The binder settles over a mixed surface on its target, where helices, strand ends and loops together form a greasy patch edged with acidic side chains. The target is hydrogenase maturation protease from Betaproteobacteria, a member of an enzyme family that trims hydrogenase precursors during their maturation. Everything said here about structure or binding is calculated by a model; nothing has been measured in a laboratory.

The target chain: MSSKVAPLLVFGWGNPGRGDDALGPLLVEQLAGRAQARRLECLTDFQLQVEHALDLVGRERVLFVDAAIGLQTPFAVSTVVPAPVAGFTTHALAPEALLQVYRDLERAEPPPCTLLAIRAQRFELGEAPGEQALTDLALALAWAMEWARLPEEIPA

The binder, a minibinder of 87 residues, begins as: MKISELRRVLRGLTPRVFALHYQFRGAMAAYAATGDEAYRRRAEELRREIDHLLRIMARLRRELLRKLIARAAARAAGIPPSDDDDQ

Folding the sequences together gives this model.
Amino acid sequence: MSSKVAPLLVFGWGNPGRGDDALGPLLVEQLAGRAQARRLECLTDFQLQVEHALDLVGRERVLFVDAAIGLQTPFAVSTVVPAPVAGFTTHALAPEALLQVYRDLERAEPPPCTLLAIRAQRFELGEAPGEQALTDLALALAWAMEWARLPEEIPA
Amino acid sequence: MKISELRRVLRGLTPRVFALHYQFRGAMAAYAATGDEAYRRRAEELRREIDHLLRIMARLRRELLRKLIARAAARAAGIPPSDDDDQ
């Protein structure tokens, strides 16, 4: 609560070398092109890592962005709550596990966190995202801009 | 290394890995378009470079995790922060 960080954090993850797994980082990249850094910080990585719990400190609210298999809609939005789905590790974490890491390290409740899951189908190594995924990304981006209260005036 | 320094190094390495993955995707696309094995060999070089960098980052993350756990334990026990924690 004493940090001079931007009040909003968007964290998108995925492997841009594996088709639709690029959707998280790609959404974040497009948001970053529209945001003022003092209000919104945008971070990306291949996966959530334990040290990212520290990036949650001092935030008013956080948006996690990921590609998901099995969605029947272009994207889905859910609340993230801490859950001990995995112990401390240097391996990839689910957002719920990351929030539990936050609680363990900071001895405090994390800020409100939302997961934006973007419908994904293709994860082939060496491929770009498919056309459906990019269409779904555009819809998810519009939602994320509203979450961050950004204007939609400038296309990526 | 201090917690802040480890975080900074890891944060600085992440864009390098992204750049390598984008180059990997480009090489695979060129191989798919041309059939030229030089692009496939380039993609394999990039994967090896990615793997090497990820191993370095994993070592740094293990050290960072160890320090974070120690800091959290010290805080829970009321022990004053160390130099590792001051940043």

Two binder helices do most of the work. On the target, Pro16, Leu43, Phe46, Val50, Leu54, Leu105 and Leu125 supply nonpolar surface, while Asp45, Glu51, Asp55 and Glu106 supply negative charge. Binder helix 1 lays Phe18 across Pro16, Pro25, Thr44, Asp45 and Phe46, and its Arg7 and Arg11 form salt bridges with Asp55. Binder helix 2 brings Arg61 to Asp45 and Glu51, and Arg75 to Glu106. This starting design is the first template, and each variant is compared with the template of its moment.

The first variant changes alanine 76 to phenylalanine, near the end of binder helix 2. The alanine makes only slight contact with the target's Arg107. The substitution is predicted to leave binding about where it was, so the template stays. Phe76 does reach more of the target, lying against Leu105, Glu106 and Arg107. A plausible reading is that covering these partly charged neighbors with an aromatic ring brings little net gain.

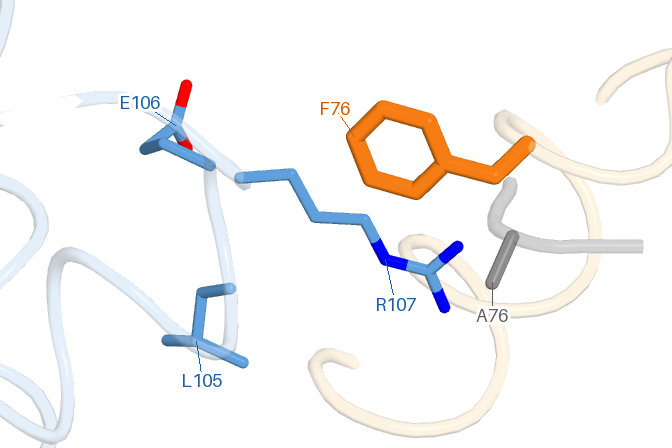
Alanine 76 to phenylalanine, with the old side chain in gray, the new one in orange, and target residues Leu105, Glu106 and Arg107 in blue. Each close-up shows one of several predicted models, with close polar atoms joined by dashes; the discussion ignores those that don't recur across predictions.

Next comes leucine 65 to histidine, in the middle of binder helix 2. Leu65 sits against the target's Val50, Phe88 and Thr89. This variant is predicted to boost binding, and it becomes the new template. His65 gives up Phe88 and Thr89 but keeps Val50 and adds a hydrogen bond to Glu51. The likely benefit is a polar partner for an acidic residue, gained without leaving the nonpolar one beside it.

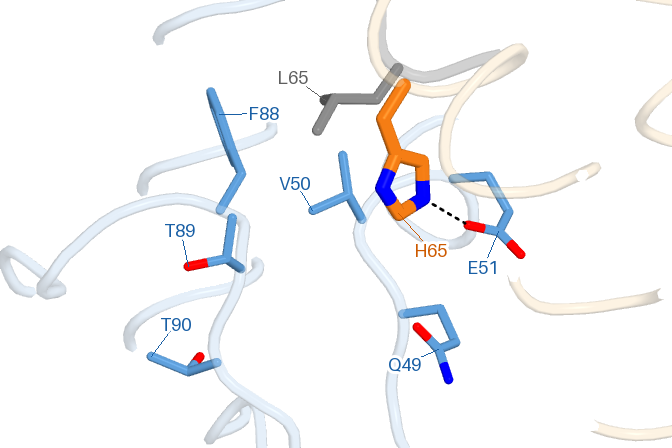
Leucine 65 to histidine, shown near target residues Val50, Glu51, Phe88 and Thr89.

The third variant turns to binder helix 1 and changes phenylalanine 18 to tryptophan. Phe18 is the broad contact described earlier, touching Pro16, Pro25, Thr44, Asp45 and Phe46. Here the model expects the substitution to diminish binding, and the template is kept. Trp18 touches the same five target residues, so the contacts alone do not explain the loss. Its larger ring system may simply fit less comfortably in the same place.

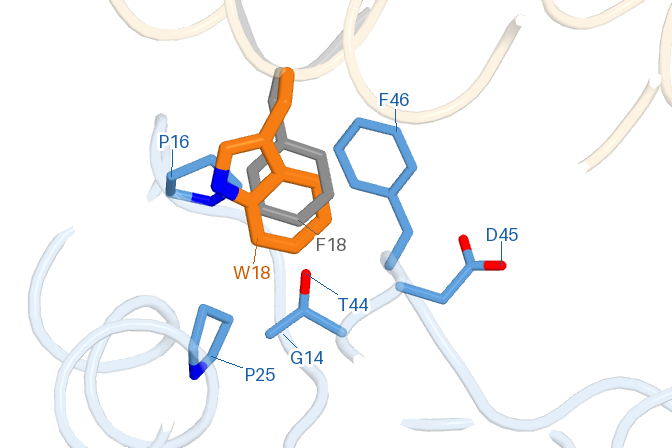
Phenylalanine 18 to tryptophan, shown against target residues Pro16, Pro25, Thr44, Asp45 and Phe46.

Two substitutions on binder helix 2 then arrive together: arginine 61 to histidine and alanine 72 to tryptophan. Arg61 holds salt bridges with the target's Asp45 and Glu51 and lies along Gln49, while Ala72 rests on Leu105. Predicted binding is essentially unchanged, and the template carries on. His61 replaces the salt bridges with hydrogen bonds to the same two acids, and Trp72 lands on Pro16 and Gly17 instead of Leu105. The binder is also placed differently on the target, so the result cannot be read as a simple swap at either position.

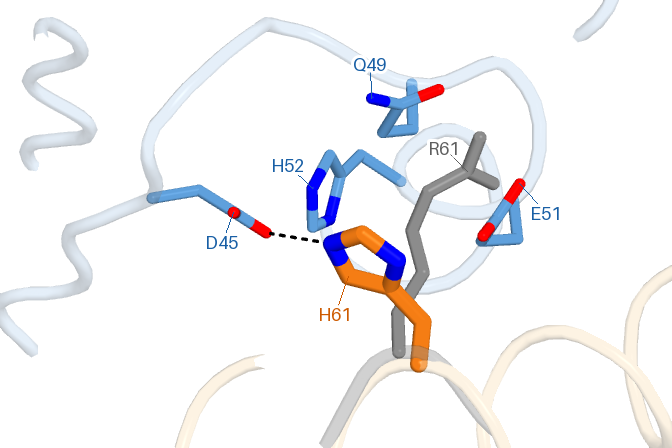
Arginine 61 to histidine, with the old binder laid onto the new pose, near target residues Asp45, Gln49 and Glu51.

The fifth variant pairs threonine 14 to glutamate, on binder helix 1, with leucine 64 to glutamine, on binder helix 2. Thr14 leans on the target's Asp45, and Leu64 on Glu51. Together these substitutions are predicted to diminish binding, so the template does not move. Glu14 brings a negative charge close to the negative Asp45, a probable source of repulsion. Gln64 still touches Glu51, and new hydrogen bonds from Tyr22 to Glu29 and from Arg75 to the backbone of Leu105 do not rescue the design. Because the two changes come together, the share owed to each is unknown.

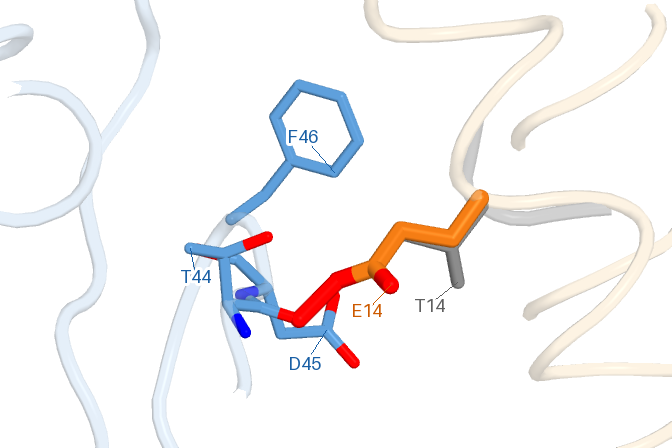
Threonine 14 to glutamate, shown near target residues Thr44, Asp45 and Phe46.

Position 18 is revisited with phenylalanine to threonine, alongside arginine 47 to lysine on binder helix 2. Phe18 has its broad set of contacts, whereas Arg47 only grazes the target's Leu125. The pair is predicted to be neutral for binding, and the template remains. Thr18 keeps only faint contact with Pro16 and Phe46, and Lys47 has no lasting contact at all. The contacts give no clear reason why so much lost surface costs so little, and the paired change leaves the effect of Thr18 alone unsettled.

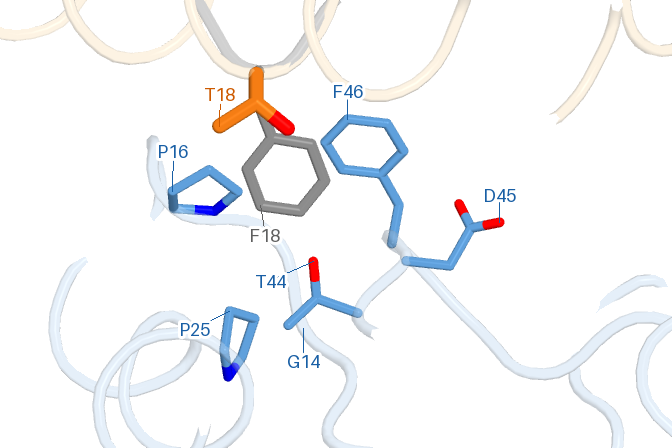
Phenylalanine 18 to threonine, shown near target residues Pro16, Pro25, Thr44, Asp45 and Phe46.

The seventh variant makes one substitution on binder helix 2, leucine 54 to phenylalanine. The binder's Leu54, not to be confused with the target's own Leu54, has no steady partner across the interface. The larger side chain is predicted to boost binding, and the variant takes over as the template. Phe54 now reaches the target's Phe46, so the gain probably reflects added nonpolar, aromatic contact.

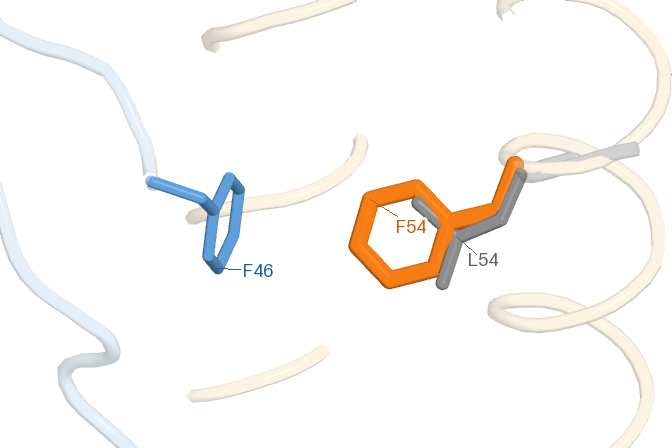
Leucine 54 to phenylalanine on the binder, shown near target residue Phe46.

Arginine 71 to leucine and glutamine 87 to valine follow as a pair, the first on binder helix 2 and the second in the loop at the chain's end. Arg71 makes passing contact with the target's Leu54 and Glu106; Gln87 has no steady contact. A further rise in binding is predicted, and this variant becomes the template. Leu71 sits on the target's Leu105, and Val87 on its Leu54. Arg75 also hydrogen-bonds to the backbone of Leu105 and regains a salt bridge with Glu106. Matching nonpolar side chains to the two target leucines is a reasonable explanation, but the pair does not show which change matters more.

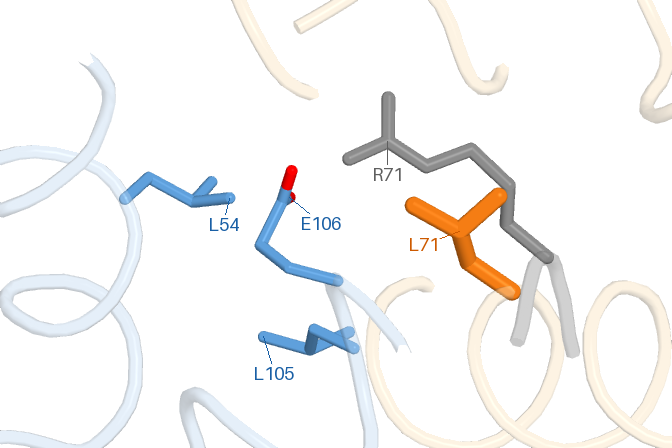
Arginine 71 to leucine, shown near target residues Leu54, Leu105 and Glu106.

Another pair spans both helices: histidine 21 to aspartate and leucine 64 to isoleucine. His21 rests on the target's Pro16 and Phe46, and Leu64 on Glu51. The model predicts that this combination will diminish binding, and the template holds. Asp21 still touches Pro16 and Phe46 and gains a hydrogen bond to the backbone of Gly17, while Ile64 has only slight contact with Glu51. One likely problem is that a small, charged side chain suits the nonpolar face of Phe46 poorly, though the change at 64 may also contribute.

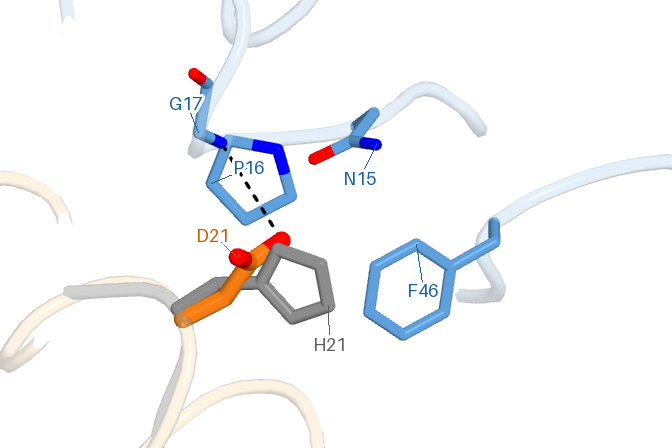
Histidine 21 to aspartate, shown near target residues Pro16, Gly17 and Phe46.

Two of the charged anchors on binder helix 2 change next, arginine 61 to serine and arginine 75 to lysine. Arg61 forms salt bridges with the target's Asp45 and Glu51; Arg75 pairs with Glu106 and hydrogen-bonds to the backbone of Leu105. With both replaced, binding is predicted to diminish, and the template is retained. Ser61 keeps only light contact with Gln49 and Glu51. Lys75 keeps the backbone hydrogen bond but not the salt bridge. The lost charge pairing probably accounts for the drop, without revealing which arginine matters more.

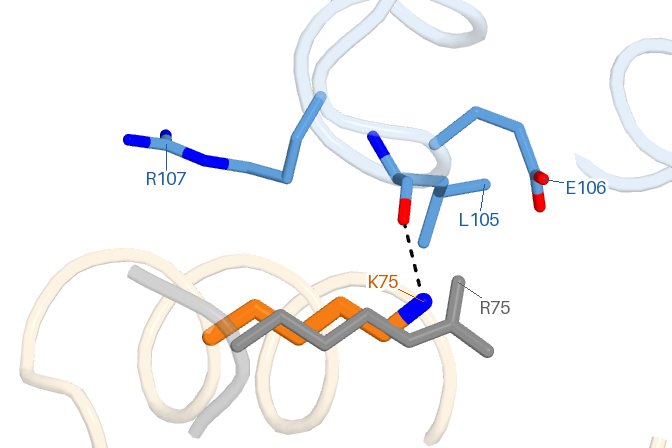
Arginine 75 to lysine, shown near target residues Leu105, Glu106 and Arg107.

The next variant tests alanine 32 to arginine, toward the end of binder helix 1, where the alanine has no steady target contact. Predicted binding holds level, so the template stays in place. Arg32 forms hydrogen bonds to the backbone of Leu125 and Gly126, yet Leu68 elsewhere loses its contact with Val50. The gain and the loss may offset each other.

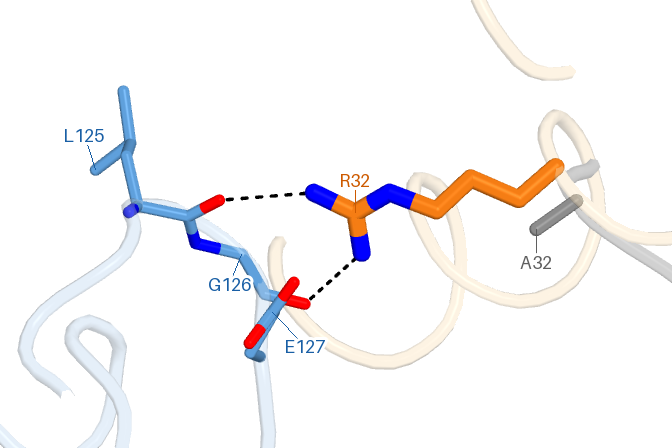
Alanine 32 to arginine, shown near target residues Leu125, Gly126 and Glu127.

Two conservative substitutions on binder helix 1 come together: isoleucine 3 to valine and phenylalanine 24 to tyrosine. Ile3 has slight contact with the target's Leu54, and Phe24 covers Leu125 and Gly126. The variant is predicted to bind about as well as the template, which is not replaced. Val3 and Tyr24 keep the same target neighbors, consistent with such small changes in size and polarity.

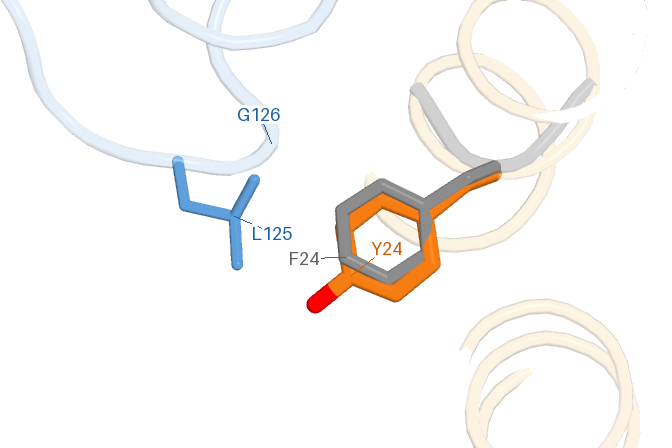
Phenylalanine 24 to tyrosine, shown against target residues Leu125 and Gly126.

Position 21 returns with histidine to phenylalanine, joined by arginine 47 to methionine. His21 lies on the target's Pro16 and Phe46, and Arg47 skims Leu125. Together they are predicted to boost binding, and this variant becomes the template. Phe21 now contacts Asn15, Gly17 and Phe46, while Met47 touches Leu125 as lightly as the arginine did. An aromatic, nonpolar side chain facing Phe46 is the likelier source of the gain, though the pair does not prove it.

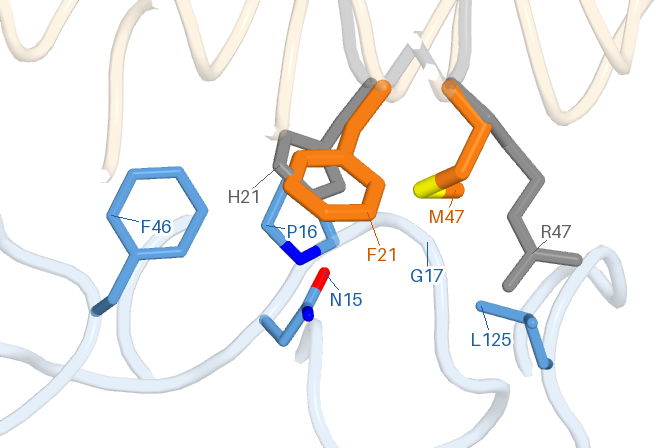
Histidine 21 to phenylalanine and arginine 47 to methionine, shown near target residues Asn15, Pro16, Gly17, Phe46 and Leu125.

The following variant reverses an earlier step, changing phenylalanine 54 back to leucine. Phe54 touches the target's Phe46. This time the predicted effect is negligible, and the template keeps its phenylalanine. Leu54 again has no steady target contact. Perhaps the newer Phe21, which also meets Phe46, makes the contribution from position 54 less important.

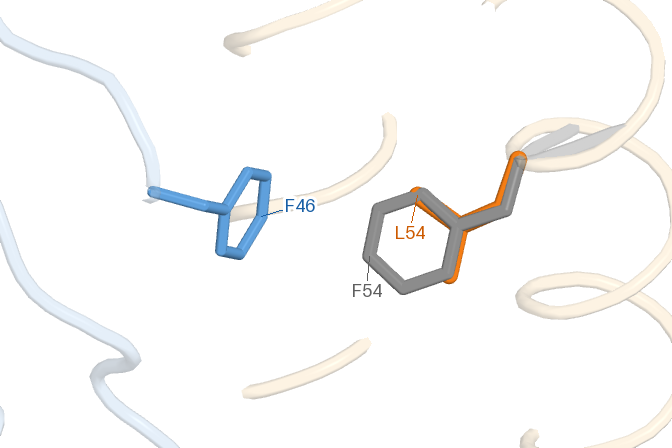
Phenylalanine 54 to leucine on the binder, shown near target residue Phe46.

The last variant combines methionine 47 to leucine with isoleucine 69 to leucine, both on binder helix 2. Met47 has faint contact with the target's Leu125, and Ile69 has no steady contact. No real shift in binding is predicted, and the template stands. Neither new leucine makes a steady contact, which fits positions that contribute little directly.

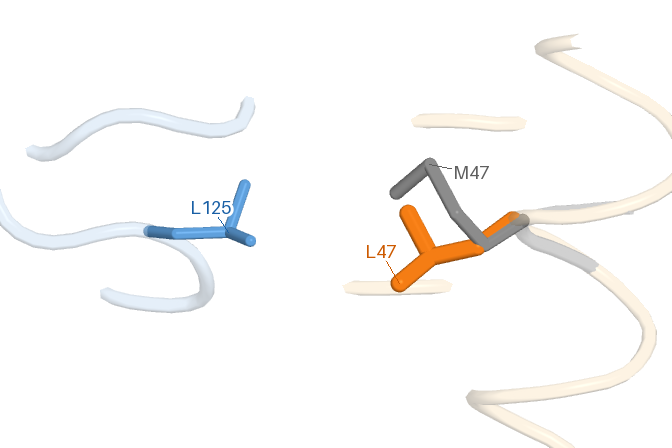
Methionine 47 to leucine, shown near target residue Leu125.

The best design is therefore the template that gained Phe21 and Met47, which also carries His65, Phe54, Leu71 and Val87. It is predicted to bind far better than the starting design, and its modelled interface is confident.

The final binder: MKISELRRVLRGLTPRVFALFYQFRGAMAAYAATGDEAYRRRAEELMREIDHLFRIMARLRRELHRKLIALAAARAAGIPPSDDDDV

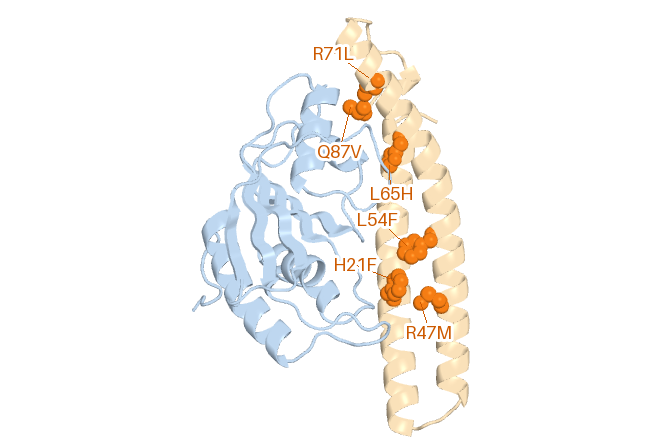
The whole final complex, with the target in pale blue, the binder in pale orange, and the side chains that differ from the start as orange spheres.

Taken together, the predictions favor a binder that matches both sides of this surface. Near the target's Phe46, they favor an aromatic side chain at binder position 21 over a small acidic one. Phe54 can add to that contact, but its value seems to depend on the rest of the design. Position 18 tolerates phenylalanine, while tryptophan is disfavored; threonine's neutral result, seen only in a pair, warns against calling the phenylalanine essential.

Around the target's acids, positive or hydrogen-bonding side chains look suitable. Arg61 and Arg75 are worth keeping as a pair, and His65 serves Val50 and Glu51 together. Arg7 and Arg11 hold salt bridges with Asp55 throughout, but no variant tests them. An acidic residue at position 14, facing Asp45, is best avoided, although that evidence comes from a paired change. Beside the target's Leu54 and Leu105, nonpolar side chains such as Val87 and Leu71 are favored, again as a pair. Finally, new contact is not enough by itself: Phe76 and Arg32 both gain some without any predicted improvement.